The starting design was a 121-residue nanobody (VHH) against a helix-turn-helix domain-containing protein from Actinomycetes, possibly one domain of a larger chain.

Target sequence: MLEQQYTPAEAAKIARRHVVTIRRDLVDKTLHGTQRVDGGRWLISEGCLSAYMAGAKCAHQAVTNVTPLRRSA

Starting design: QVQLVESGGGLVQAGGSLRLSCTASGYISLGNYVAWYRQAPGKERELVAAIFSGGTTVYADSVKGRFTISRDNTKNTVSLQMDSLKPEDTAVYYCNALDRDEYTGESDFFWGQGTQVTVSS

All structures and outcomes here were computed, and none was confirmed by experiment. Numbering runs sequentially along each chain and follows no antibody scheme.

The binder's CDR2 set F52 against a largely hydrophobic patch formed by target Y6, I14, L49 and M53, while binder S53, G54 and T56 hydrogen-bonded to target E46. In CDR3, R100 and S107 engaged target E10, with binder L98 and F109 packed alongside. Y33 of CDR1 rested on target I14, and framework Y37 on target R16.

## Step 1: G54Y/G55N/F109V

In CDR2, G54 made a backbone hydrogen bond to target E46, which binder G55 only grazed. F109 in CDR3 covered target E10, K13 and I14. Predicted binding strength for the variant was higher than for the starting design, making it the current lead.

Y54 kept the backbone bond and spread over target L2, E3, Q4 and E46, while the smaller V109 touched only target K13. Binder Y33 also reached target M53, though binder S53 lost its hydrogen bond. The surface buried by the tyrosine probably helped, but the mutations were not separated.

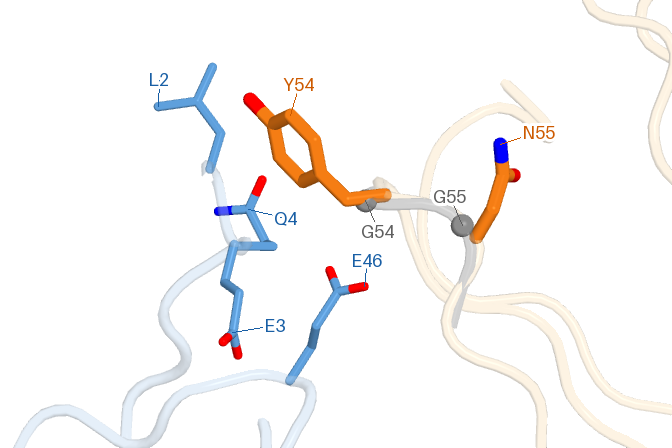
G54Y/G55N beside target L2, E3, Q4 and E46, with old side chains gray, new ones orange and target residues blue. These views use one predicted model apiece and draw its polar contacts as dashes; the text follows the consensus of the predictions, so the two can differ.

## Step 2: S29N/G31D

Neither CDR1 position had a stable contact with the target. The short version: likely far worse binding. The variant could not be placed reliably, a result the contacts did not explain.

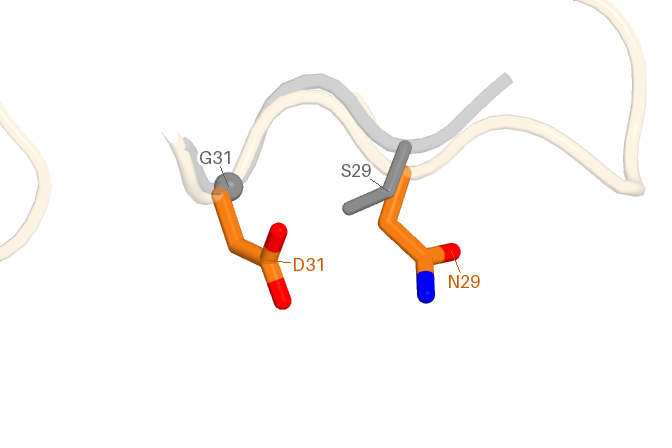
S29N/G31D laid onto the earlier pose, with no target residue in range.

## Step 3: S29N/Y103D/T104S

S29 in CDR1 and Y103 and T104 in CDR3 all lay outside the interface. The predicted consequence was roughly preserved binding, and the mutations were not kept. The new side chains found no lasting partners either, which may be why little changed.

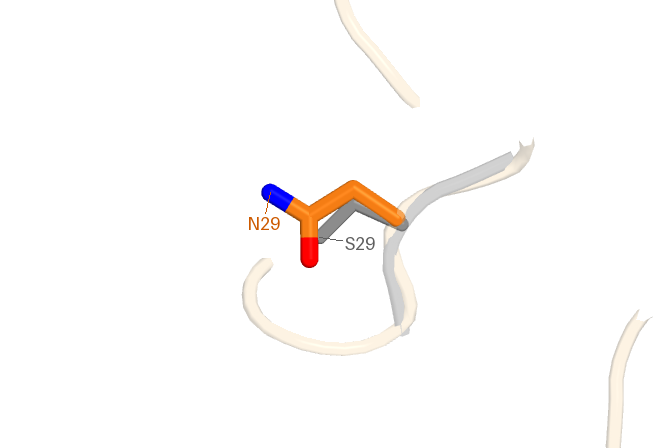
S29N, with no target residue close enough to show.

## Step 4: Y33G/L98D/V109P

Binder Y33 lay on target I14 and M53, binder L98 on target E10, K13 and I14, and binder V109 on target K13. The change sharply decreased predicted affinity, leaving no dependable pose. Plausibly, glycine removed hydrophobic cover, aspartate repelled target E10, or proline strained CDR3.

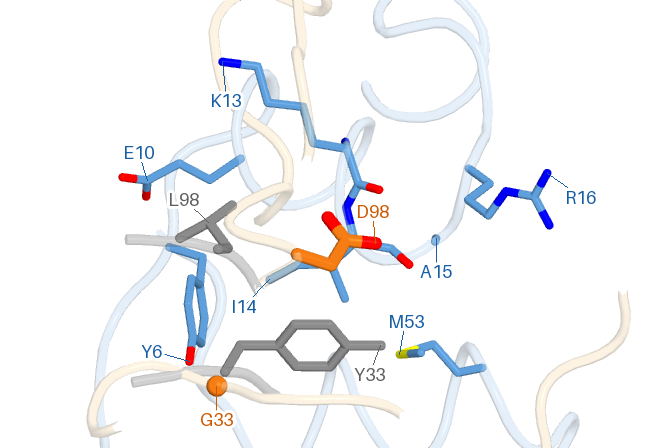
L98D and Y33G laid onto the earlier pose near target E10, K13, I14 and M53.

## Step 5: Y33F/F52L/S107R

Binder Y33 and F52 shared the patch around target I14, and binder S107 hydrogen-bonded to target E10 and K13. Modelled binding strength was far lower than for the current lead, and the placement was uncertain. Leucine may have underfilled the patch, or arginine may have been too long to replace serine's close bonds.

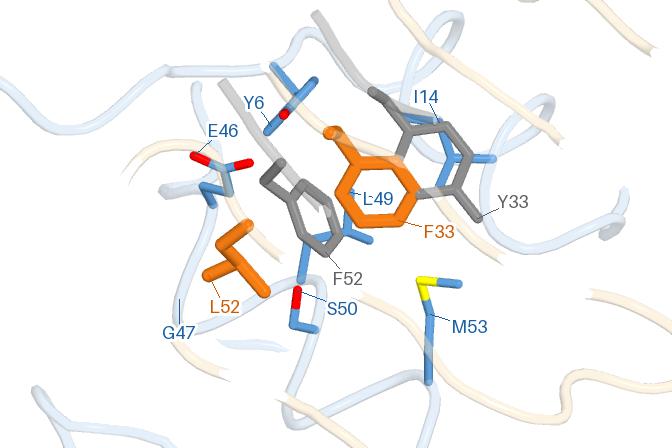
F52L and Y33F near target Y6, I14, L49 and M53.

## Step 6: Y54R/V109F

Binder Y54 covered target L2, E3, Q4 and E46, and binder V109 touched target K13. In short, the prediction was worse binding.

R54 held on to target E46 but lost the N-terminal contacts. The restored F109 regained target I14, while binder Y33 left target M53. Despite the acidic neighbors, a ring seemed to suit position 54 better than a positive charge, though V109F may have contributed.

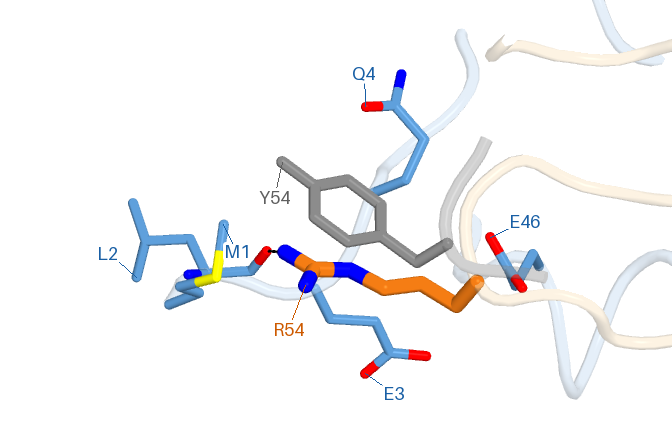
Y54R near target L2, E3, Q4 and E46.

## Step 7: S53G/V58E/R100Y

In CDR2, S53 and V58 touched target Q4 and S50, respectively. Binder R100 formed a salt bridge with target E10 and bonded to the backbone of target Q5. The computed consequence was greatly weakened binding, with no convincing pose. Tyrosine cannot make that salt bridge, and glutamate added charge near an acidic surface, so either could have been responsible.

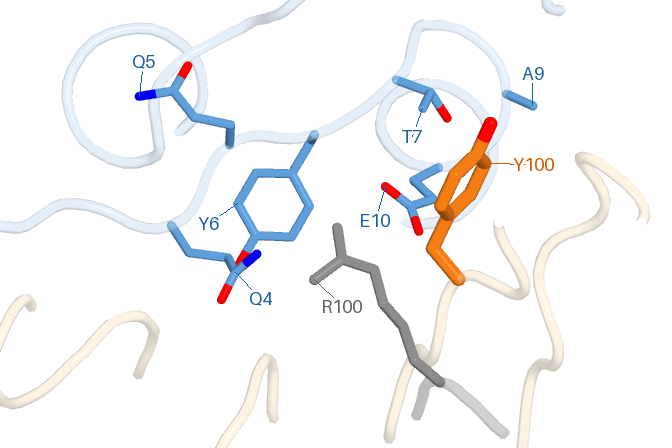
R100Y laid onto the earlier pose near target Q4, Q5 and E10.

## Step 8: N32H/Y54R/V109F

N32 in CDR1 had no regular partner, while binder Y54 and V109 met the target's N-terminal loop and K13, respectively. The change decreased the binder's expected affinity. H32 stayed out of contact and R54 again reached only target E46, so the histidine did not appear to rescue the pair from step 6.

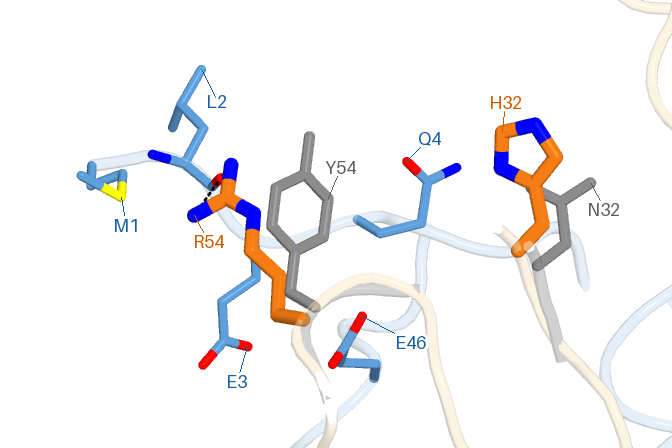
Y54R and N32H, shown with target L2, E3, Q4 and E46.

## Step 9: S53N/R100G/S107L

Binder S53 sat against target Q4, and binder R100 and S107 were the polar partners of target E10. Predicted binding strength fell far below that of the current lead. No reliable complex emerged, perhaps because neither glycine nor leucine has a side chain that can bond to a carboxylate.

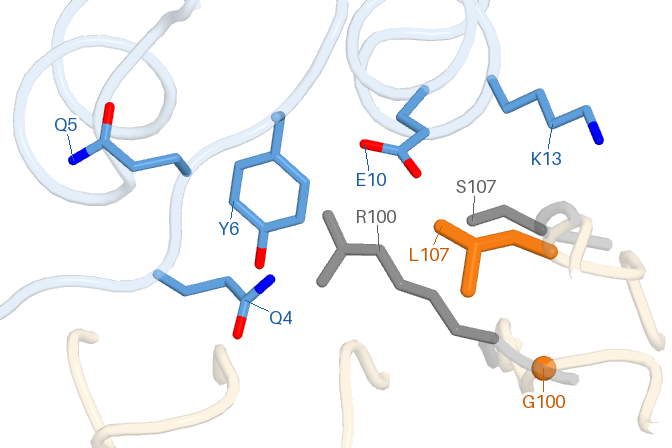
S107L and R100G near target Q4, Q5, E10 and K13.

## Step 10: F52Y/L98I/D108T

Binder F52 occupied the hydrophobic patch. In CDR3, L98 met target E10, K13 and I14, and D108 just brushed target K13. The short version: likely much worse binding, without a settled pose. Modest as the mutations were, a buried hydroxyl at 52 or altered branching at 98 could have disturbed a close fit.

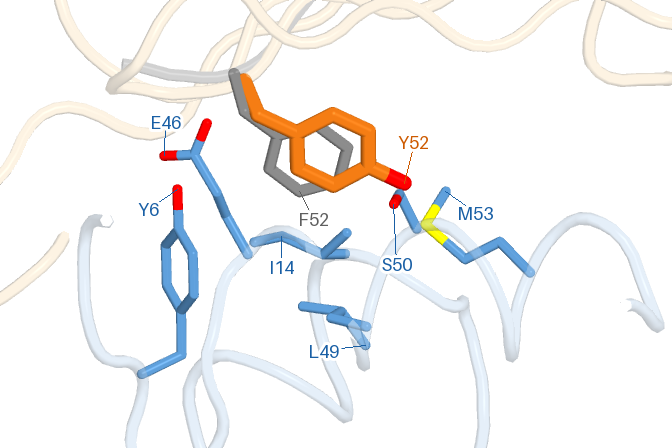
F52Y laid onto the earlier pose among target Y6, I14, L49 and M53.

## Step 11: Y33I/F52W/R100S

Binder Y33 and F52 both touched target I14, and binder R100 paired with target E10. The change greatly reduced modelled affinity and left the orientation unresolved. Reshaping the hydrophobic contact and removing the salt bridge were both plausible causes.

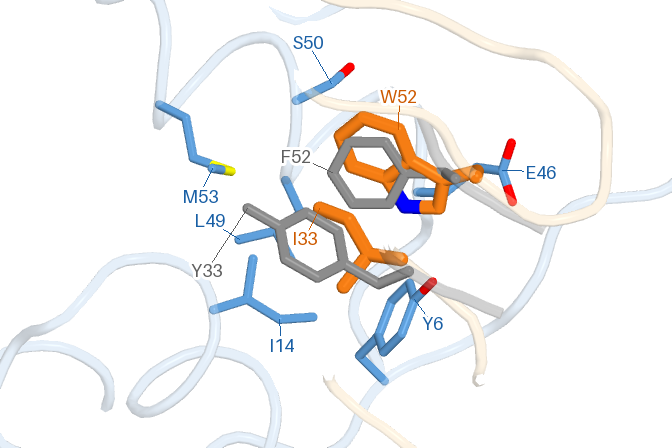
F52W and Y33I laid onto the earlier pose near target Y6, I14, L49 and M53.

## Step 12: F52S/S53F/Y54W

This CDR2 stretch ran from the hydrophobic patch past target Q4 to target L2. Computed binding strength was far below the current lead's, with no trustworthy placement. Serine probably left the patch uncovered, and the bulkier neighbors may have crowded the loop.

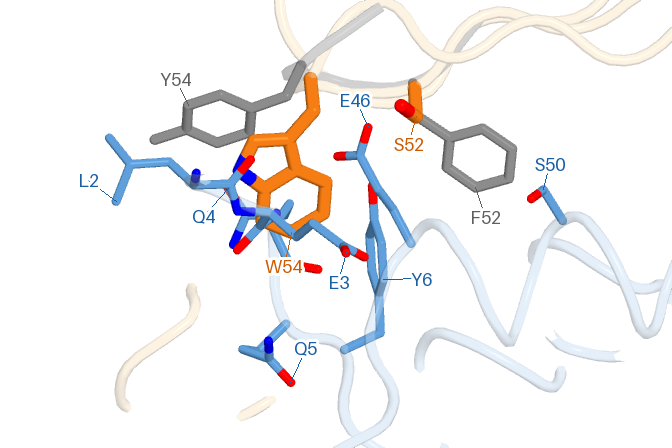
Y54W and F52S laid onto the earlier pose near target L2, Q4, Y6 and E46.

## Step 13: Y33W/S53L/L98N

Binder Y33 and L98 flanked target I14, and binder S53 lay against target Q4. In brief, much worse binding was predicted. No clear pose was available to inspect, but extra bulk at 33 and 53, or a polar amide beside target I14, may have spoiled the packing.

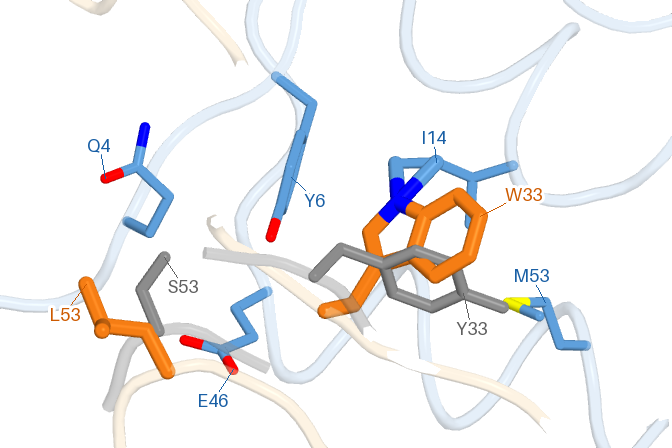
Y33W and S53L near target Q4, I14 and M53.

## Step 14: F52H/Y54G

Binder F52 contacted target Y6, I14, E46, L49 and S50, and binder Y54 covered the target's N-terminal loop. The expected consequence was severely weakened binding, and the pose became uncertain. Because the starting design had docked with glycine at 54, the more polar histidine was the likelier cause.

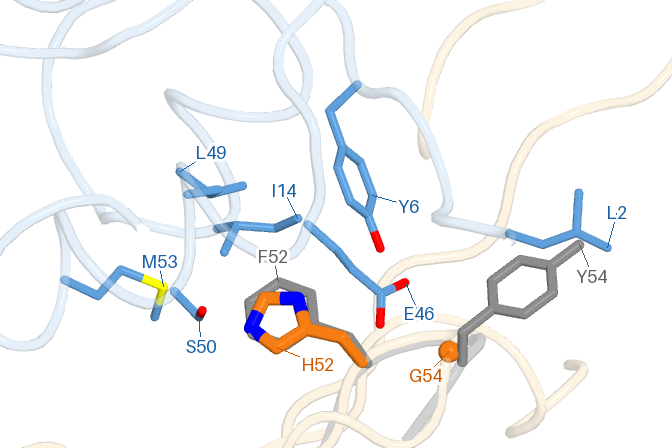
F52H/Y54G laid onto the earlier pose near target L2, Y6, I14 and L49.

## Step 15: Y54K/T56R

Binder Y54 lay along target L2, E3 and Q4, while binder T56 bonded to target E46 through backbone and side chain. The change lowered predicted affinity.

K54 reached target M1 and E3, and R56 formed a salt bridge with target E3. However, position 56 lost its bonds to target E46, and binder F52 slipped off target I14. The new charge pair apparently did not repay those losses.

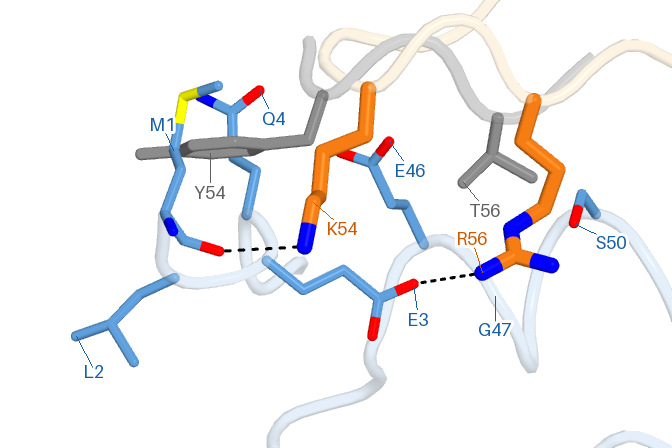
Y54K/T56R near target M1, E3, E46 and S50.

## Step 16: G31D/D101S

Neither G31 in CDR1 nor D101 in CDR3 consistently touched the target. Predicted binding strength was higher than for the current lead, which this variant replaced.

The new residues also stayed clear, but binder N32 gained a hydrogen bond to target Y6, and binder L98 packed against the same ring. This suggested an indirect effect on loop shape. G31D had also been part of step 2, so its effect may depend on the accompanying mutations.

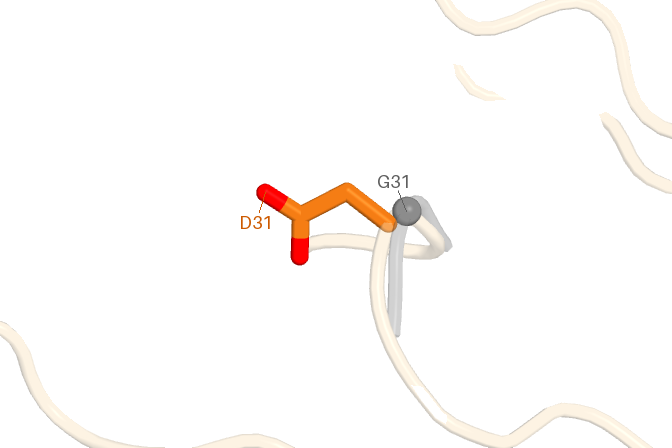
G31D, with no target residue near enough to draw.

## Step 17: S29N/D99Y/T104S

S29 in CDR1 and D99 and T104 in CDR3 had no persistent target contacts. The short version: likely better binding, and the variant became the current lead. None of the replacements engaged the target, so direct contacts did not explain the gain. D99Y was the only mutation absent from step 3, but other differences between those designs prevented crediting it alone.

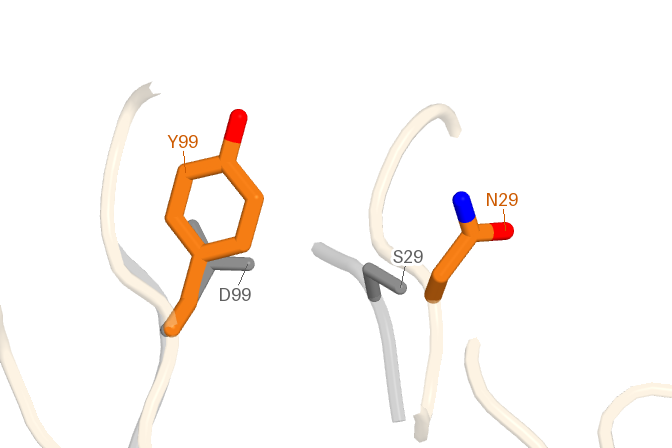
S29N and D99Y, with no target residue in range.

## The resulting design

The best design overall combined steps 1, 16 and 17 as S29N/G31D/G54Y/G55N/D99Y/D101S/T104S/F109V. It was predicted to bind far better than the starting design, with a confidently modelled interface.

Final design: QVQLVESGGGLVQAGGSLRLSCTASGYINLDNYVAWYRQAPGKERELVAAIFSYNTTVYADSVKGRFTISRDNTKNTVSLQMDSLKPEDTAVYYCNALYRSEYSGESDVFWGQGTQVTVSS

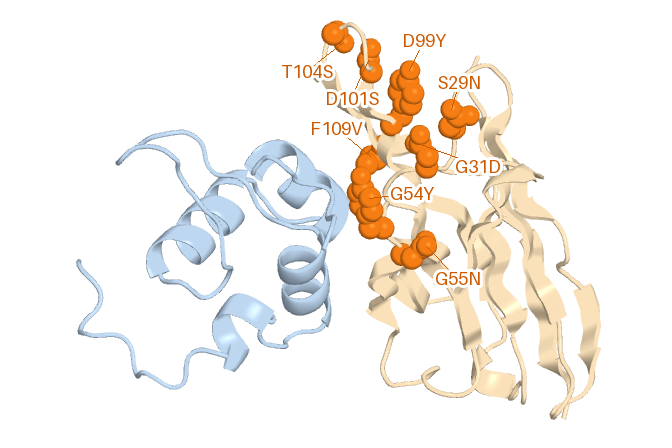
The final complex, with the target pale blue, the binder pale orange and side chains changed from the start as orange spheres.

## What the target favored

The predictions favored phenylalanine at binder position 52, on the patch of target Y6, I14, L49 and M53, supported by binder Y33 and L98. Every variant replacing any of those three fared far worse, though always with other mutations present. At binder position 54, designs with tyrosine across the target's N-terminal loop did better than those with arginine or lysine. Valine sufficed at 109.

The favored designs also kept polar partners for the target's glutamates: binder T56 and the backbone at 54 for target E46, and binder R100 and S107 for target E10. The predictions argued against resizing the central hydrophobic residues, making them polar, or trading these bonds for new charge pairs. CDR1 and CDR3 positions outside the interface offered room for predicted gains, but outcomes there varied widely with the combination.